# Reading a Nanobody Interface: Binder Design Against a DUF4911 Domain Protein

## The starting design and its footprint

The target is a DUF4911 domain-containing protein from Carboxydocella, and the binder is a nanobody of 118 residues. Both are numbered sequentially along the chains shown here, so antibody numbering schemes do not apply.

Target sequence: MAKRYRGQGGVSTVRPGGHPEEVFLKIKIAPGCIRYLKNILEGYEHLAFMVPLNGREGIVALHTTSSLKNNLIAVLENLPFPVVFLYD

Starting nanobody: QVQLQESGGGLVQAGGSLRLSCAASGTSIRYYSVGWYRQAPGKERELVAGINSKDGTVYADSVKSRFTISRDNAKNTVYLQMNSLKPEDTAVYYCAAADPRSLQPIYWGQGTQVTVSS

Computed backbone of the complex, before any changes:
Amino acid sequence: MAKRYRGQGGVSTVRPGGHPEEVFLKIKIAPGCIRYLKNILEGYEHLAFMVPLNGREGIVALHTTSSLKNNLIAVLENLPFPVVFLYD
Amino acid sequence: QVQLQESGGGLVQAGGSLRLSCAASGTSIRYYSVGWYRQAPGKERELVAGINSKDGTVYADSVKSRFTISRDNAKNTVYLQMNSLKPEDTAVYYCAAADPRSLQPIYWGQGTQVTVSS
């Protein structure tokens, strides 16, 4: 897992050891909304791939590309349930 | 340059209340995702509560209904109201802020100690 300290920039950018265009966002939602979010993201083919990090606490990683990151954030900010971006 | 300063911690008896403040300077907090985290000795740091730029909120299951996170954009401050405190809430509490669109660093406060005696 990539380090998330002061010297690494934002919530997430480029994963250590990953492709330069690959980025991820770590988020928290209500645990009962995980399936909802997965279904919504599947409707946006190619927008993001979800990996649960702590399903009981509703913490997931969303893998996307640098070119789609702002589109992903816009989708997340307009969902019918709260999404909070996290930091390590 | 962005700085976050926590305040409001202290010693309180179980069942009591505290209100933590996270005052930001050097930027407007309204655009940030802000979280309160805590870390007790020998434990991993955990997210307690978070608030996004649209005032959506999330809570750890262990504090749900007892803690409330809020933001006052005019004072550039995020609060954590902690009610019905328990000894297991004892920890150092940190606020952190980041803009998910930005490559800027994640900004952390210095932490404030909360101690709940039984």
């Amino acid at each position: 897992m990539a380090k998330r300290y002061r010297g690494q920039g934002g919530v997430s950018t480029v994963r250590p050891g990953g492709h330069p265009e690959e980025v991820f966002l770590k988020i928290k939602i209500a645990p009962g909304c995980i399936r909802y979010l997965k279904n919504i993201l599947e409707g946006y083919e190619h927008l993001a791939f979800m990996v649960p990090l702590n399903g009981r606490e509703g913490i997931v990683a969303l893998h996307t590309t640098s070119s789609l990151k702002n589109n992903l954030i816009a989708v997340l900010e307009n969902l019918p349930f709260p999404v909070v971006f996290l930091y390590d | 340059q962005v700085q976050l300063q926590e305040s409001g911690g202290g010693l309180v008896q179980a069942g009591g209340s505290l209100r933590l403040s996270c005052a930001a300077s050097g930027t407007s907090i309204r655009y940030y995702s802000v979280g309160w985290y805590r870390q007790a000795p020998g434990k991993e740091r955990e997210l307690v509560a978070g608030i996004n730029s649209k005032d959506g909120t999330v809570y750890a299951d262990s504090v749900k209904s007892r803690f409330t996170i809020s933001r006052d954009n005019a004072k550039n401050t995020v609060y954590l109201q902690m009610n019905s405190l328990k000894p297991e809430d004892t920890a150092v509490y940190y606020c952190a802020a980041a803009d998910p669109r930005s490559l800027q660093p994640i900004y952390w406060g210095q932490g404030t100690q909360v101690t709940v005696s039984s």

The nanobody sits against three neighboring surfaces of the target: the strand residue K28, the helix residues I73 and E77, and the loop from V83 to Y87. In CDR1, the side chain of S33 hydrogen-bonds to the backbone of F85. In CDR2, N52 reaches the backbone of V83 with its side chain, K54 bonds to the backbone of E77 and to N78, V58 covers K28, I29 and V84, and the backbone of Y59 bonds to K28. In CDR3, P100 lies against I73 and F85, R101 forms a salt bridge with E77, and A96, A98 and I106 all touch Y87.

Every structure and every verdict on binding below is computed from predicted models; nothing here was measured. Each variant is compared with the template, the design that currently leads.

## CDR2 and CDR3 at the helix

The first variant combines K to H at position 54 with P to Y at position 100, and it is predicted to be strongly deleterious. The template stays. Before the change, K54 bonds to E77 and N78, while P100 fits against I73 and F85. Afterward the model no longer places the binder reliably, so the new contacts cannot be read. A likely reason is size at position 100, where tyrosine is much bulkier than proline, but the two substitutions are not separated.

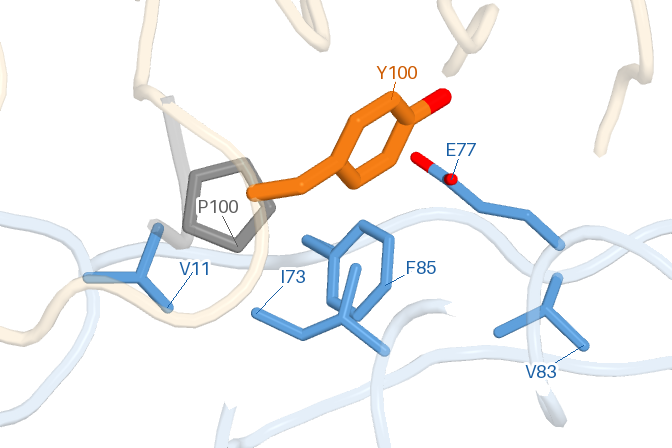
P100Y laid onto the earlier design's pose, with the old side chain in gray, the new one in orange, and target residues V11, I73, E77, V83 and F85 in blue. Only one of the repeated predictions is pictured each time, with dashes for its possible hydrogen bonds; a bond that most other predictions lack is treated as absent in the text.

The next variant carries Y to W at position 59 and R to K at position 101. The pair is computed to be unfavorable, and the template is kept. R101 packs against I73 and pairs with E77; the backbone of Y59 bonds to K28. The variant has no trustworthy pose. Lysine keeps the positive charge, so lost charge cannot be the explanation. Its slimmer end group may serve this site less well, though the larger tryptophan could equally be at fault.

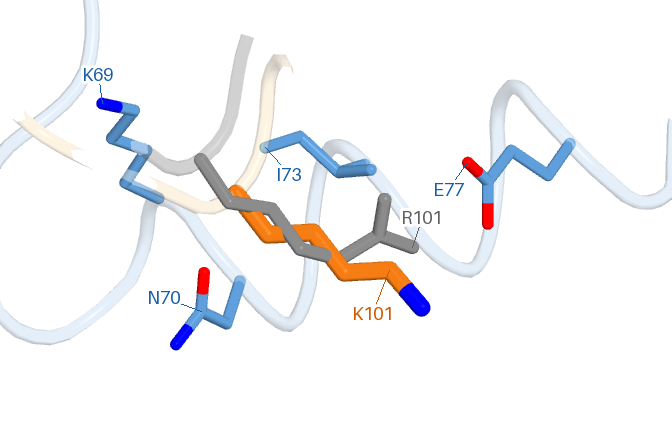
R101K beside target residues K69, N70, I73 and E77.

## The CDR1 serine and Y59

With S to T at position 33 and Y to F at position 59, binding is predicted to diminish, and the template does not change. S33 uses its side chain to bond to the backbone of F85, and it also packs on that residue. Threonine keeps the hydroxyl but adds a methyl group, so crowding is a plausible cause. The uncertain pose prevents a firmer reading, and Y59F may contribute.

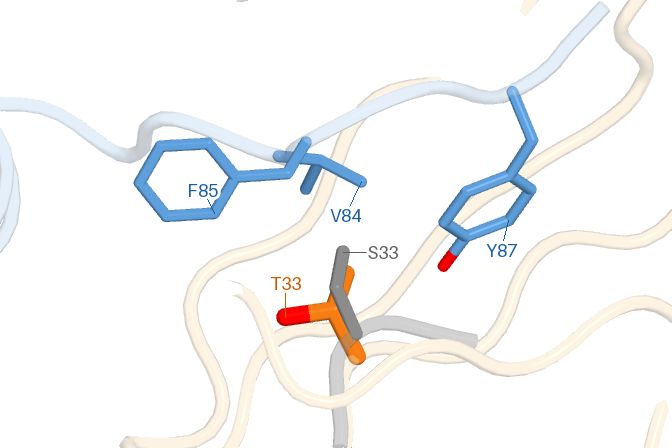
S33T laid onto the earlier design's pose, near target residues V84, F85 and Y87.

## CDR3 beside L86 and Y87

Now two CDR3 alanines change together: A to S at position 96 and A to V at position 98. The modelled interface improves greatly, and this variant becomes the template. Both alanines touch Y87 beforehand. S96 loses steady contact with the target, while V98 keeps Y87 and adds L86. The larger nonpolar side chain at position 98 probably helps, since it covers more of a greasy patch, but this pair alone cannot assign the credit.

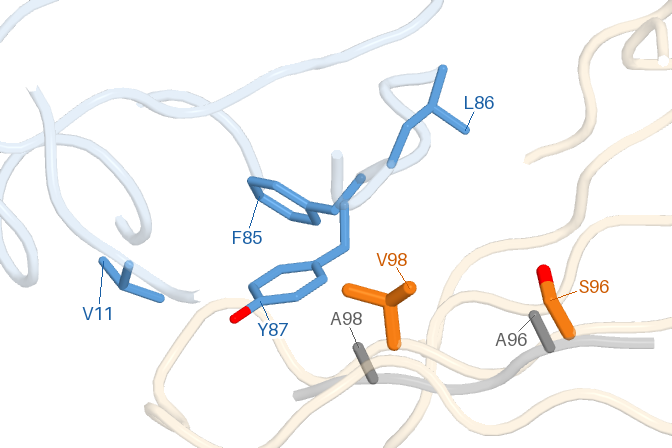
A98V and A96S near target residues V11, F85, L86 and Y87.

## Across the three loops

The following variant places M at position 33 in place of S, and M at position 103 in place of L. It is predicted to be strongly deleterious, so the template remains. S33 again supplies a side-chain hydrogen bond to F85's backbone, whereas L103 only grazes G10. Methionine is longer and cannot replace the hydroxyl's hydrogen bond, which may explain much of the loss. No dependable pose emerges to confirm it.

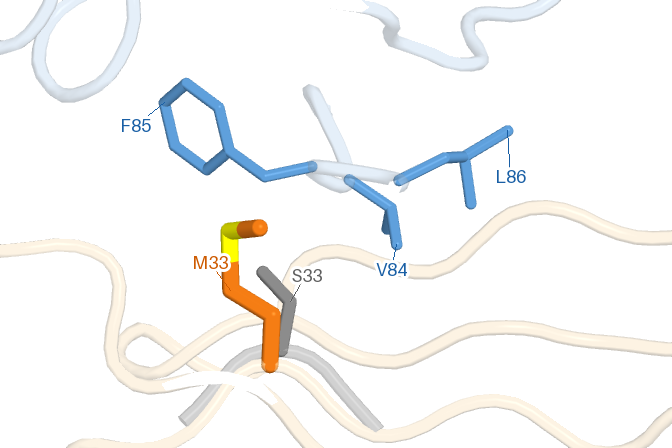
S33M laid onto the earlier design's pose, with target residues V84, F85 and L86.

Y to V at position 59 joins S to R at position 102 in another variant, which is computed to be highly unfavorable; the template stands. The edited residues say little about why: position 59 lightly meets K28 before and after, and position 102 has no steady target contact in either model. The visible losses lie elsewhere, where V98 gives up L86 and P100 gives up I73. The contacts do not show which substitution causes this.

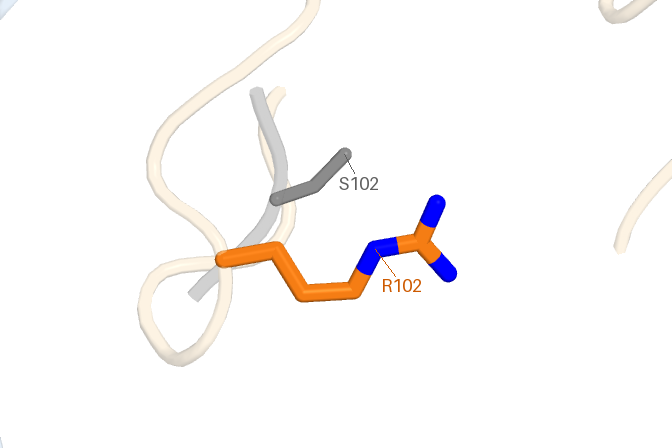
S102R in the binder, with no target residue close enough to be drawn.

Next come N to F at position 52 and G to K at position 56, a pair predicted to diminish binding severely. The template is unchanged. N52's side chain bonds to the backbone of V83 and packs on V84, while G56 lies lightly against P82 and V84. Phenylalanine is bulky and cannot make asparagine's polar bond, a reasonable suspect. Still, lysine also adds bulk at position 56, and the pose is unreliable.

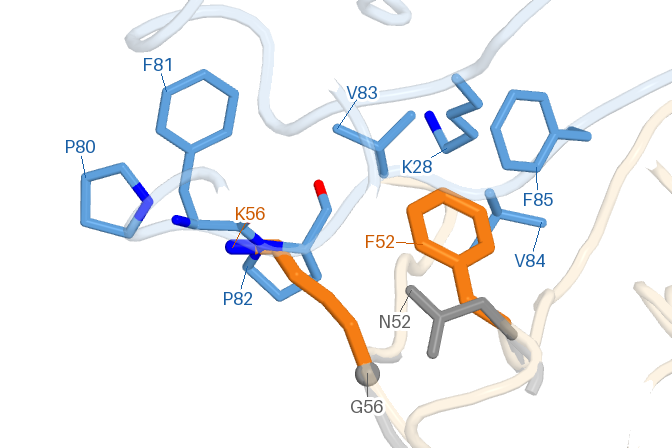
N52F and G56K laid onto the earlier design's pose, near target residues K28, P80, F81, P82, V83, V84 and F85.

With V to Q at position 58 and S to M at position 102, the modelled interface deteriorates sharply, and the template is retained. V58 packs on K28, I29 and V84, while S102 has no steady partner. Putting a polar side chain where a nonpolar one covers the target is the likelier problem. The model offers no settled pose with which to test that.

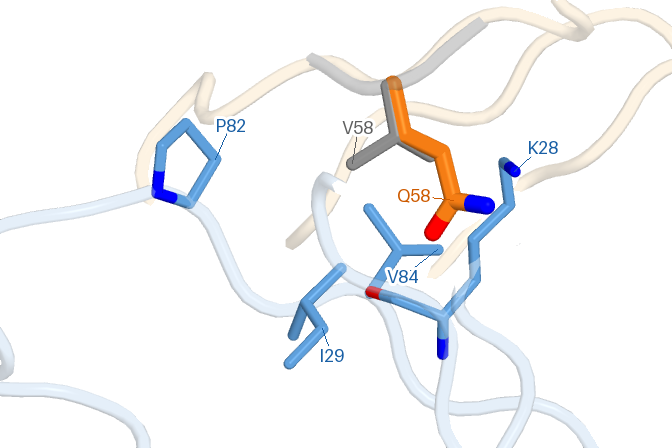
V58Q laid onto the earlier design's pose, with target residues K28, I29, P82 and V84.

## The end of CDR3 and the CDR2 glycine

S to G at position 53 and I to V at position 106 make up the next variant, which is predicted to be strongly deleterious. The template holds. S53 loses a faint touch on E77, but V106 still packs on Y87, as I106 did. Elsewhere, Y37 and S96 gain Y87 and L103 gains L25, while N52 loses V84, V98 loses L86 and P100 loses I73. The new contacts evidently do not make up for those lost, although the cause of the exchange is unclear.

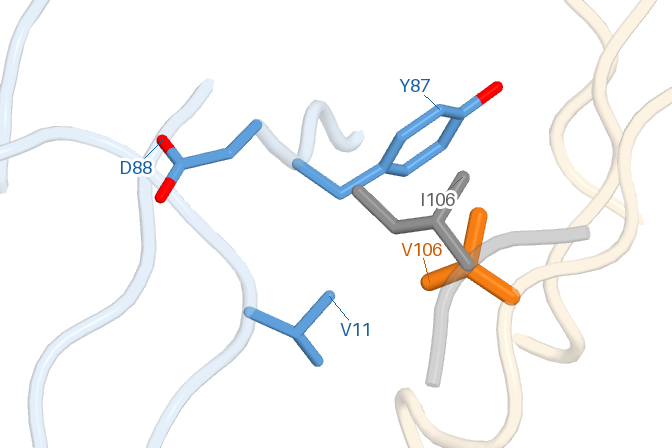
I106V near target residues V11, Y87 and D88.

A variant with G to F at position 50 and K to S at position 54 is computed to be highly unfavorable, leaving the template in place. G50 lies close to V84, and K54 has only light contact with E77 and N78 in this template. A large ring replacing a bare glycine may well crowd the site. Losing the lysine's charge could matter too, and no reliable pose separates the two.

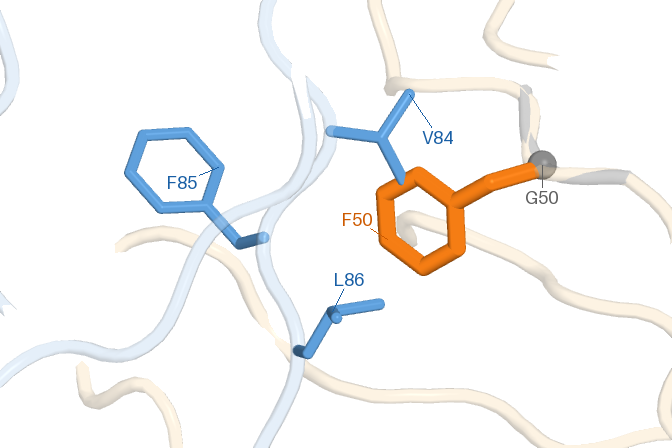
G50F laid onto the earlier design's pose, with target residues V84, F85 and L86.

Position 50 changes again, this time G to A, together with S to M at position 33. The result is predicted to be strongly deleterious, and the template persists. Alanine adds only one methyl group beside V84, whereas methionine removes the serine hydroxyl that bonds to F85's backbone. S33M has now accompanied two severe losses, which makes it the stronger suspect, but not a proven one. Here too the binder's placement is uncertain.

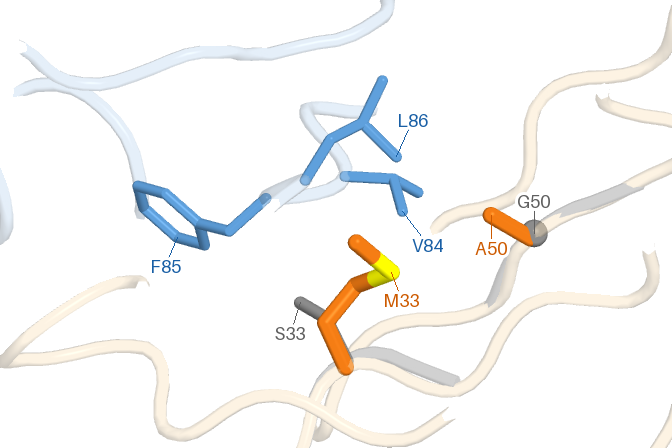
S33M and G50A laid onto the earlier design's pose, near target residues V84, F85 and L86.

P to R at position 105 and I to Q at position 106 come next. Together they are predicted to be beneficial, and the variant becomes the new template. R105, like P105, has no steady target contact, and Q106 packs on Y87 just as I106 did. The listed contacts therefore do not explain the gain. At most, they show that a polar glutamine can keep the contact with Y87.

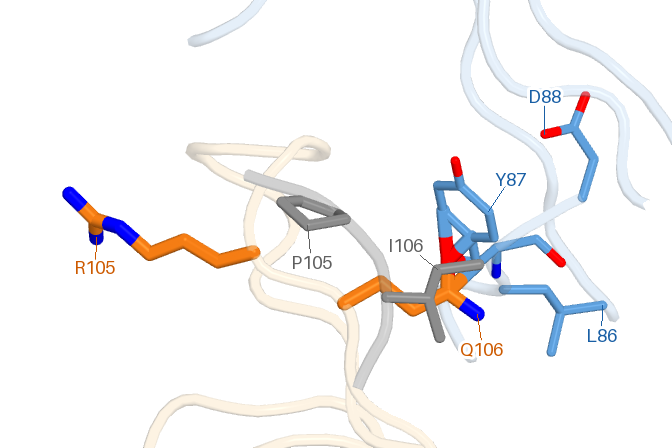
I106Q and P105R with the old binder laid onto the new pose, near target residues L86, Y87 and D88.

G to I at position 56 and L to G at position 103 follow, and the modelled interface deteriorates greatly. The template stays. G56 rests lightly near P82 and V84, and L103 packs on L25. Glycine has no side chain with which to replace leucine's nonpolar contact, while isoleucine adds bulk at position 56. Either could contribute, and the pose is too uncertain to choose.

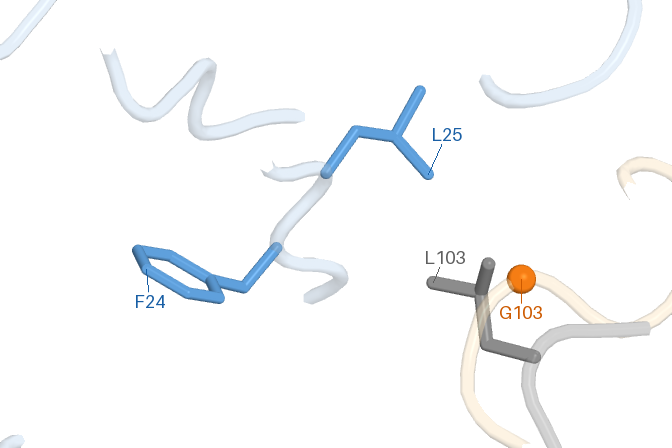
L103G laid onto the earlier design's pose, with target residues F24 and L25.

## CDR3 around Y87

S to A at position 96 and Y to P at position 107 are predicted to boost binding, and the variant carrying them is the new template. A96 regains the packing on Y87 that S96 lacked, and P107 touches the same residue lightly. Y37 also packs on Y87, and Q106 trades its packing there for a backbone hydrogen bond. A backbone bond to K69 passes from R101 to P100, and V58 loses I29. Small, nonpolar alanine suits the aromatic Y87, though Y107P may share the credit.

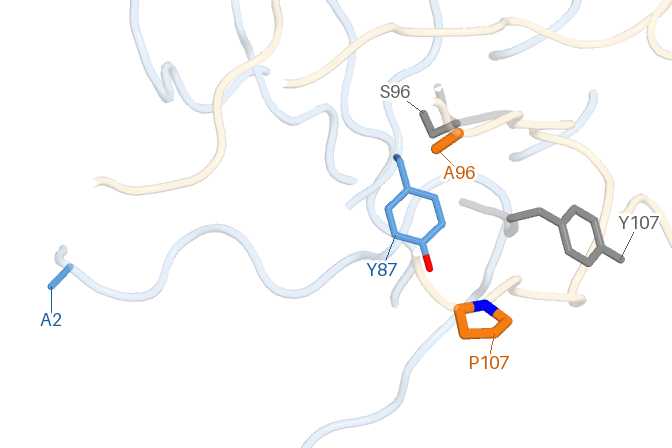
S96A and Y107P near target residues A2 and Y87.

When V changes to A at position 98 and R to P at position 105, the variant is computed to be unfavorable, and the template is kept. V98 touches F85, L86 and Y87; A98 keeps only the first two. Position 105 grazes Y87 either way, and Q106 regains packing there. The smaller side chain at position 98 is a likely cause, without ruling out the lost arginine.

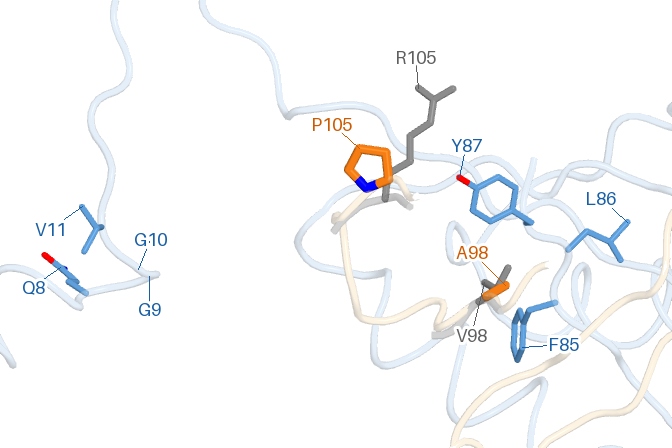
V98A and R105P near target residues Q8, G9, G10, V11, F85, L86 and Y87.

## Y59 and the length of CDR3

Y to F at position 59 with L to W at position 103 is predicted to be neutral, so the template is not replaced. F59 keeps the backbone hydrogen bond to K28, which does not depend on tyrosine's hydroxyl. L103's light contacts with G10, V11, S12 and K69 give way to W103 packing on G9, and S33 gains V84. These exchanges seem to balance.

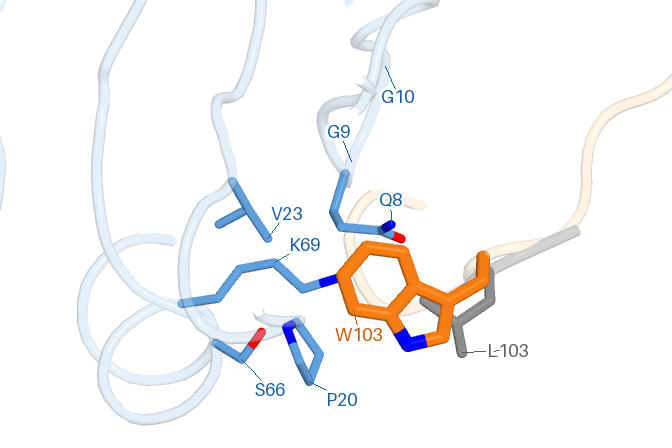
L103W near target residues Q8, G9, G10, P20, V23, S66 and K69.

Y to I at position 59 and V to P at position 98 are predicted to diminish binding severely, and the template is unchanged. I59 only brushes K28 and E57, without the steady backbone bond. P98 loses F85 but keeps L86 and Y87, while S33 gains V84 and N52 loses it. Weakened anchoring at both positions fits the outcome, but their shares remain unknown.

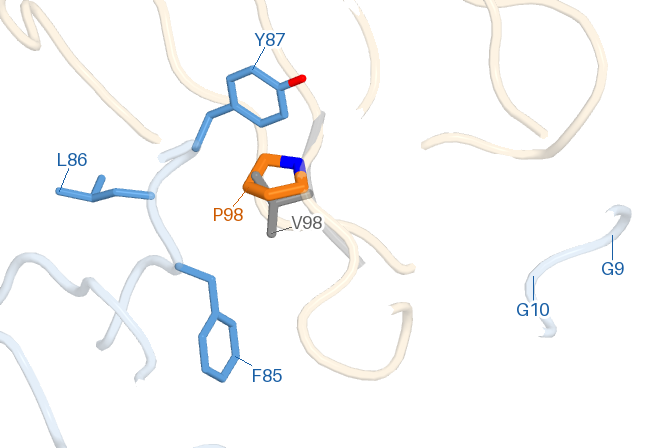
V98P near target residues G9, G10, F85, L86 and Y87.

The overall best design is thus the variant that introduced S96A and Y107P. Relative to the start, it carries A98V, P105R, I106Q and Y107P, with alanine restored at position 96, and it is predicted to be far more favorable.

Final nanobody: QVQLQESGGGLVQAGGSLRLSCAASGTSIRYYSVGWYRQAPGKERELVAGINSKDGTVYADSVKSRFTISRDNAKNTVYLQMNSLKPEDTAVYYCAAVDPRSLQRQPWGQGTQVTVSS

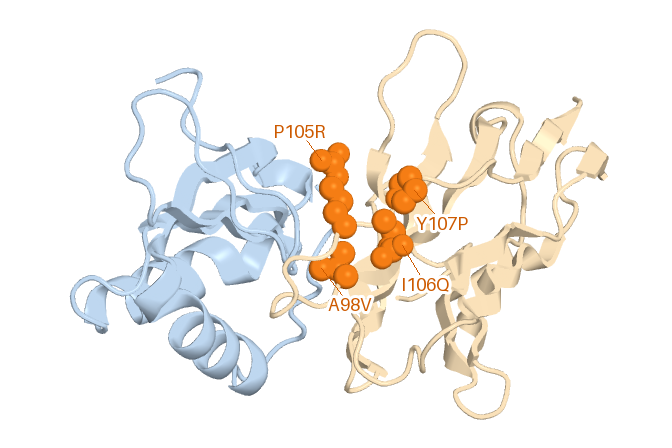
The whole final complex, with the target in pale blue, the binder in pale orange, and the side chains that differ from the start as orange spheres.

## What this target wants from a binder

The predictions favor a nonpolar CDR3 surface against F85, L86 and Y87. Valine at position 98 has the best support: it arrives with a large gain, and both alanine and proline there accompany losses. Alanine suits position 96, and P100 lies against I73 and F85. Glutamine at position 106 and proline at position 107 sit in the best design, but neither was tested alone.

Around this patch, the predictions favor small or polar side chains that reach the target's backbone: S33 to F85 and N52 to V83. Threonine and methionine at position 33 both coincide with losses. Positive charge belongs near E77, where R101 forms a salt bridge and K54 a hydrogen bond; even lysine at position 101 accompanies a loss. V58 should stay nonpolar over K28 and V84.

At position 59, phenylalanine is tolerated in one pairing, while valine and isoleucine appear only in poor ones. Position 103 accepts tryptophan, but glycine and methionine come with large losses. The advice is to avoid bulk at G50 and G56 and to leave S102 alone, with some doubt, because every substitution there was paired with another.